Biochemist: The target is an M48 family metallopeptidase from Moraxellaceae, possibly just one domain of it. Where does the minibinder sit?

Structural biologist: On a largely hydrophobic patch of helices and the strands beside them. All structures and binding effects here are computed rather than measured.

Biochemist: The target sequence is: MPSLLSQWQPKVGKKAAAIRLRQMSSRWGSCNTLSEKITLNTHLASYPLGCLAYVLVHELCHLYHANHSANFWKSVENAMPDYKYWHDLLK

The starting binder is: DEEKRLREILIGLLSVVKKSGSKKDKREFLEILIEVVKNNFKKSKNERIKEIYEAMLEELEDELEDVQ

Co-folded model of the target and the binder:
């Protein structure tokens, strides 16, 4: 199982200190860059699995890039080349 | 190829689960991830995709046992 643990490390590069799940009314996830804790919206349970994965990747990329800069989106695309498909399902 | 993409997503999610720091956080994430996979299994009409979900459910339930 070591290969499973390394699957996203090269693609995202950083790992969260904790992942929490919370019902959220206005967003799919959040990232606290000081504590390195990520929160995912429990409503994602009703969406395709790729949507959950996309939101997780999105929030993990905030550990490197606080803003939605070009480098942020490059990081998301590197980890998940088809991220736009899943993002569009969440609109 | 939908099967390959699904396997990559599941492998990535498993790796995140295994890196969660506390038993409580890992358990909470596993329980929700199991629910997500079950919901996607129910909605899928593709037999090969359903088989991938079943295999993942077994792996997730094994991980949940290890945490408890």
């Amino acid at each position: 199982m070591p290969s499973l643990l390394s699957q996203w490390q090269p693609k995202v590069g950083k790992k969260a200190a904790a992942i929490r799940l919370r019902q959220m009314s206005s967003r799919w996830g959040s990232c606290n860059t000081l504590s390195e804790k990520i929160t995912l919206n429990t409503h994602l349970a009703s969406y395709p699995l790729g949507c959950l994965a996309y939101v997780l990747v999105h929030e993990l990329c905030h550990l490197y890039h606080a803003n939605h800069s070009a480098n942020f989106w490059k990081s998301v695309e590197n980890a998940m080349p088809d991220y736009k498909y899943w993002h569009d399902l969440l609109k | 190829d939908e099967e390959k993409r699904l396997r990559e997503i599941l492998i990535g999610l498993l790796s995140v689960v295994k890196k969660s720091g506390s038993k409580k956080d890992k358990r909470e994430f596993l329980e929700i991830l199991i629910e997500v996979v079950k919901n996607n299994f129910k909605k899928s009409k593709n037999e090969r995709i359903k088989e991938i979900y079943e295999a993942m459910l077994e792996e997730l339930e094994d991980e949940l046992e290890d945490v408890q």

The first variant combines I9L, S15R, K18R and V36F. Binder I9 packs against target L49 and W86, and V36 against target A45, L49 and L52. K18 grazes target L5, while S15 has no stable partner.

Structural biologist: It is a far poorer predicted binder, with no reliable pose. Phenylalanine may crowd position 36, but no single mutation can be blamed.

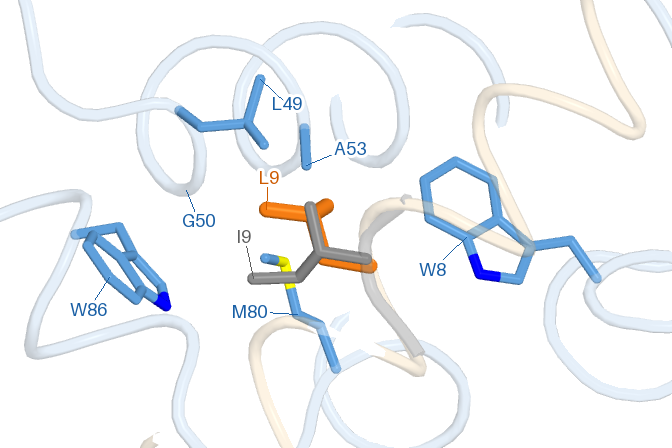
I9L overlaid on the earlier pose near target L49 and W86, with the old side chain gray, the new one orange and target residues blue. These views use one predicted model apiece and draw its polar contacts as dashes; the text goes by what most predictions agree on, which may be fewer bonds.

Biochemist: What about D25S, in the second helix? The aspartate only brushes target A18, I19 and R20.

Structural biologist: This is a better predicted binder and becomes the best design so far. S25 packs against target A18 and hydrogen-bonds to the I19 backbone, while binder E28 gains contact with target R20 and a hydrogen bond to the L21 backbone. A small, uncharged hydroxyl probably lets the helix approach the strand.

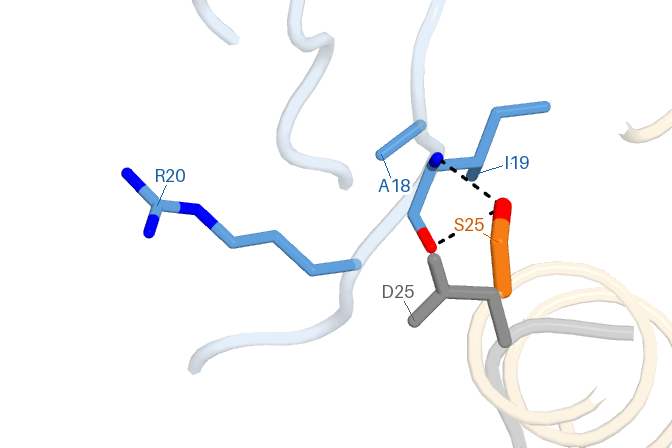
D25S beside target A18, I19 and R20.

Biochemist: With S25 kept, R5M changes the first helix, where arginine forms a salt bridge with target D82.

Structural biologist: The result is a far poorer predicted binder. Methionine rests against target W86, which apparently cannot replace the charge pair.

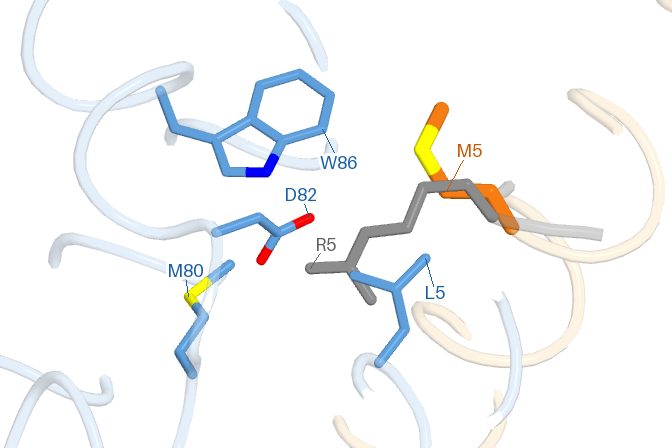
R5M near target D82 and W86.

Biochemist: And L10N? That leucine lies against target L49.

Structural biologist: It is a far poorer predicted binder, with no dependable placement. A polar amide probably suits this hydrophobic neighborhood badly.

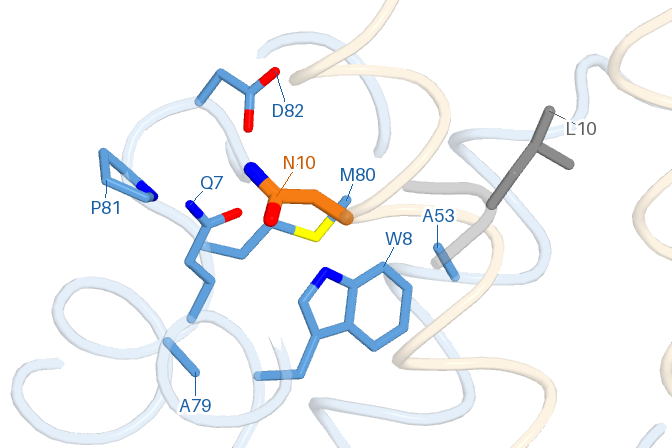
L10N overlaid on the earlier pose, with target W8, A53 and M80.

Biochemist: Take L10P, I32M, L33I and E35P together. L10 contacts target L49, I32 target L21, and E35 target A45. L33 skims target L49 and L52.

Structural biologist: That variant is a far poorer predicted binder, and its pose is uncertain. Prolines interrupt helical hydrogen bonding, so they are plausible culprits, though neither is isolated.

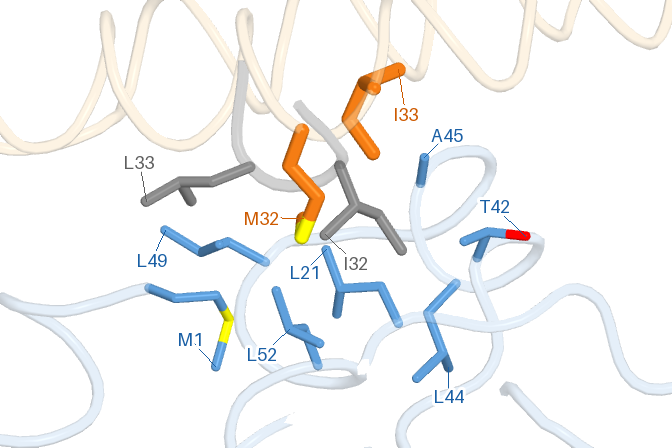
I32M and L33I near target L21, L49 and L52.

Biochemist: How about R5N, I11L, V36Y and Y53I? R5 pairs with target D82, I11 touches target L4, and V36 sits against target A45, L49 and L52. Y53, in the third helix, hardly reaches target L49.

Structural biologist: They give a far poorer predicted binder with no convincing pose. Losing the arginine or crowding position 36 could each contribute.

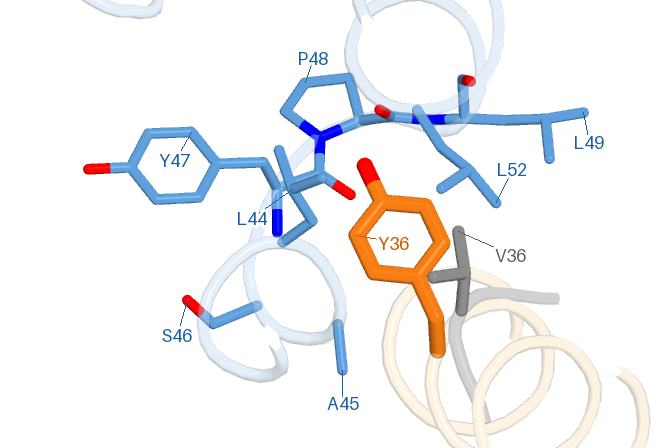
V36Y overlaid on the earlier pose near target A45, L49 and L52.

Biochemist: What does I9W do? The isoleucine packs against target L49.

Structural biologist: It makes a far poorer predicted binder that cannot be placed confidently. Tryptophan is probably too bulky here.

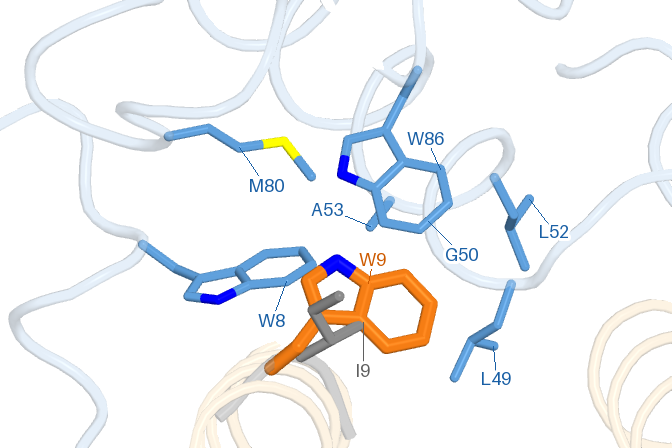
I9W overlaid on the earlier pose near target L49, G50 and W86.

Biochemist: E8M replaces a glutamate that just brushes target Q7 and W8.

Structural biologist: This one is a poorer predicted binder. Methionine finds no lasting partner, so it may simply leave a hydrophobic group exposed.

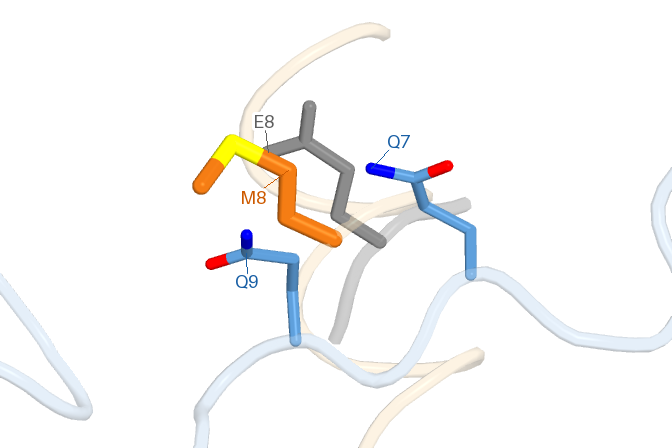
E8M near target Q7 and Q9.

Biochemist: And E35N, where the glutamate leans on target A45?

Structural biologist: The variant is a far poorer predicted binder. Asparagine scarcely touches A45, and its weak helix-forming tendency may unsettle the second helix.

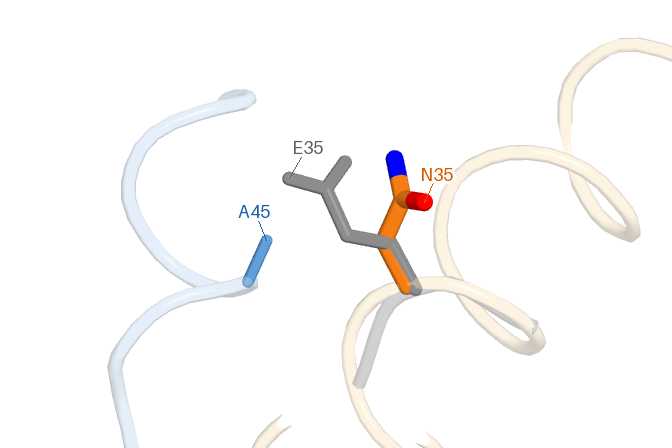
E35N beside target A45.

Biochemist: What about E35A, replacing that same glutamate against target A45?

Structural biologist: That is a better predicted binder, now the best design so far. Alanine also scarcely touches A45, so contacts do not explain the difference. Its strong preference for helices might.

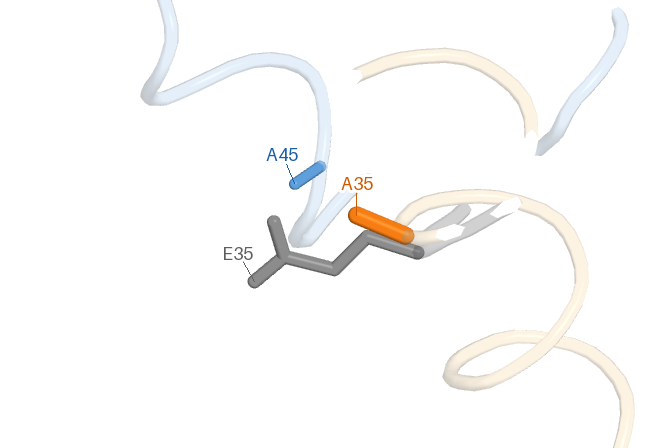
E35A beside target A45.

Biochemist: Onto S25 and A35 come G21S, I32L, V36I and N40S. G21, in a loop, has no regular partner. I32 contacts target L21, T42 and A45, and V36 target A45, L49 and L52. N40 packs against target P48 and hydrogen-bonds to the Y47 and L49 backbone.

Structural biologist: Together they yield a poorer predicted binder. L32 trades target T42 for L52, and I36 adds target L44 and P48, but S40 only grazes P48. The backbone hydrogen bonds from binder positions 28, 39 and 40 disappear, which may outweigh the added packing.

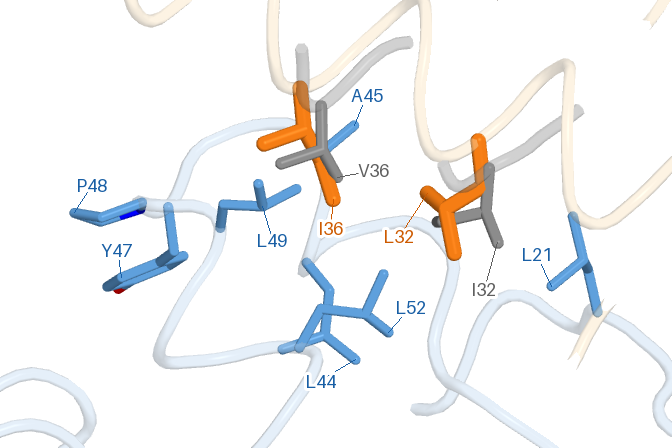
V36I and I32L near target L21, A45, L49 and L52.

Biochemist: Consider E28N. The glutamate lies against target R20 and hydrogen-bonds to the L21 backbone.

Structural biologist: It is a far poorer predicted binder, lacking a trustworthy pose. In these surroundings, the shorter side chain may fail to maintain those contacts.

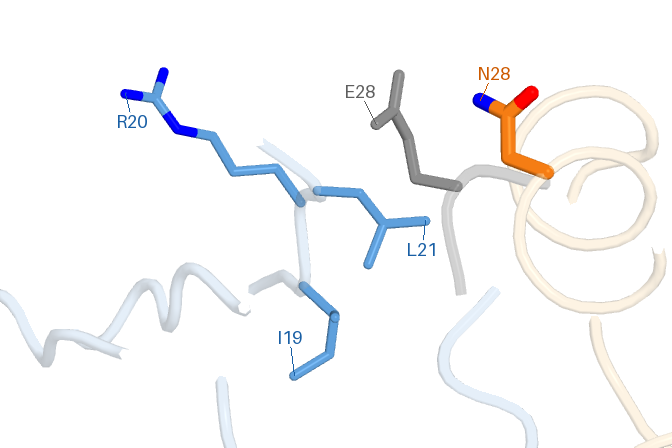
E28N beside target I19, R20 and L21.

Biochemist: And E8I? In the current design, that glutamate lightly touches target L4 and L5.

Structural biologist: This is a far poorer predicted binder, with no settled pose. As with methionine, a hydrophobic group may be unwelcome here, and isoleucine's branching also suits helices less well.

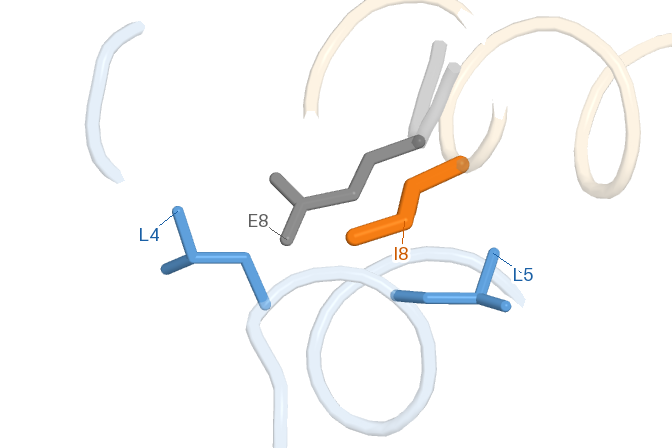
E8I overlaid on the earlier pose near target L4 and L5.

Biochemist: Now L6F, I11K, E31D and N39Y. L6 grazes target L49, I11 packs against target L5, E31 skims target L21, and N39 hydrogen-bonds to the target A45 backbone.

Structural biologist: The combination is a far poorer predicted binder. F6 packs against target L49 and K11 against L5, but Y39 swaps its hydrogen bond for packing on target S46. Binder N40 also loses its P48 contact and its bond to L49. Disrupting these anchors may be the cost, though the mutations cannot be separated.

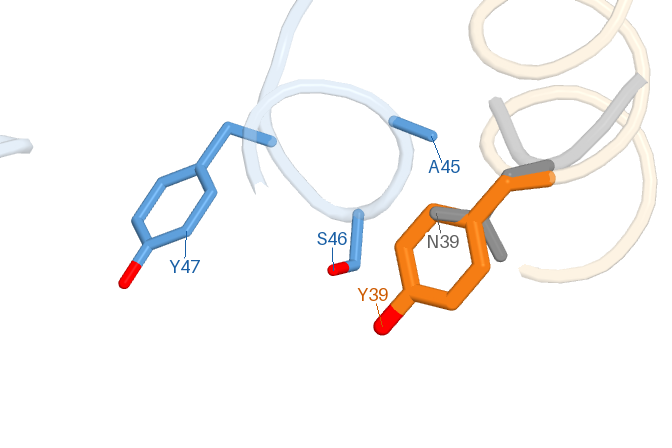
N39Y near target A45, S46 and Y47.

Biochemist: What about L10F, E28N, F29L and I32L? L10 contacts target L49, and E28 target R20 and the L21 backbone. F29 packs against target I19, L40 and L56, and I32 against target L21, T42 and A45.

Structural biologist: This variant is a better predicted binder and takes over as the best design so far. N28 hydrogen-bonds to the target I19 backbone and packs against L21. L29 retains only target L56, while L32 meets target L21, L40, A45 and L52. F10 barely reaches target L49, but binder L6 and M56 now pack there.

Perhaps the smaller residue at 29 lets the helix settle where asparagine can reach the strand. No mutation earns individual credit, but E28N, unfavorable alone, evidently depends on its company.

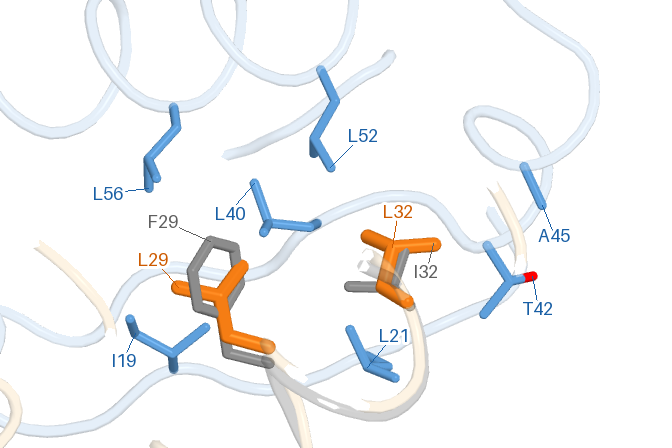
I32L and F29L near target L21, L40, L52 and L56.

Biochemist: On that design, N40Q lengthens the asparagine that contacts target P48 and hydrogen-bonds to the Y47 and L49 backbone.

Structural biologist: It is a comparable predicted binder, so N40 stays. Glutamine keeps P48 but loses the hydrogen bonds, and binder M56 leaves target L49. The contacts do not explain why this costs so little.

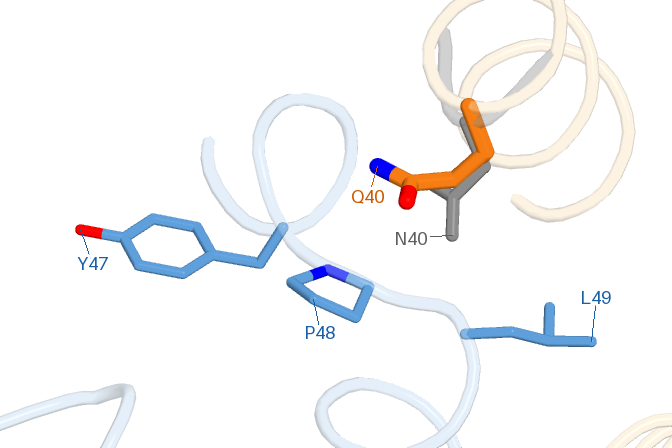
N40Q beside target Y47, P48 and L49.

Biochemist: Which design is best overall?

Structural biologist: The one carrying L10F, D25S, E28N, F29L, I32L and E35A. It is a far better predicted binder than the start, with a confidently modelled interface.

Its sequence is: DEEKRLREIFIGLLSVVKKSGSKKSKRNLLELLIAVVKNNFKKSKNERIKEIYEAMLEELEDELEDVQ

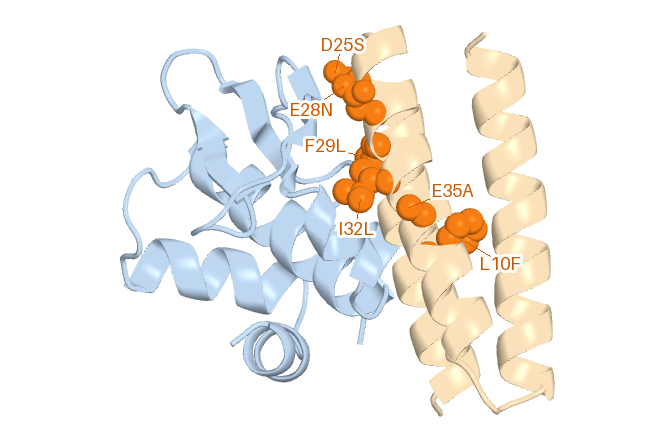
The final complex, with the target pale blue, the binder pale orange and side chains that differ from the start as orange spheres.

Biochemist: So what does this target want?

Structural biologist: The predictions favor mid-sized aliphatic side chains at binder positions 6, 9, 13, 16, 29, 32, 33 and 36, covering target L49 and its hydrophobic surroundings, including L21, L52, L56 and W86. Around that core they favor R5 paired with target D82, small polar S25 and N28 against the target I19 backbone, and N39, N40 and K43 along the target backbone from A45 to L49, although glutamine is tolerated at 40. Alanine suits position 35, and a hydrophobic residue suits 10.

They disfavor losing the arginine at 5, tryptophan at 9, asparagine at 10 or 35, hydrophobic replacements for E8, and N28 without its accompanying mutations. Helical prolines and aromatics at 36 or 39 also look risky, though they appear only in combinations.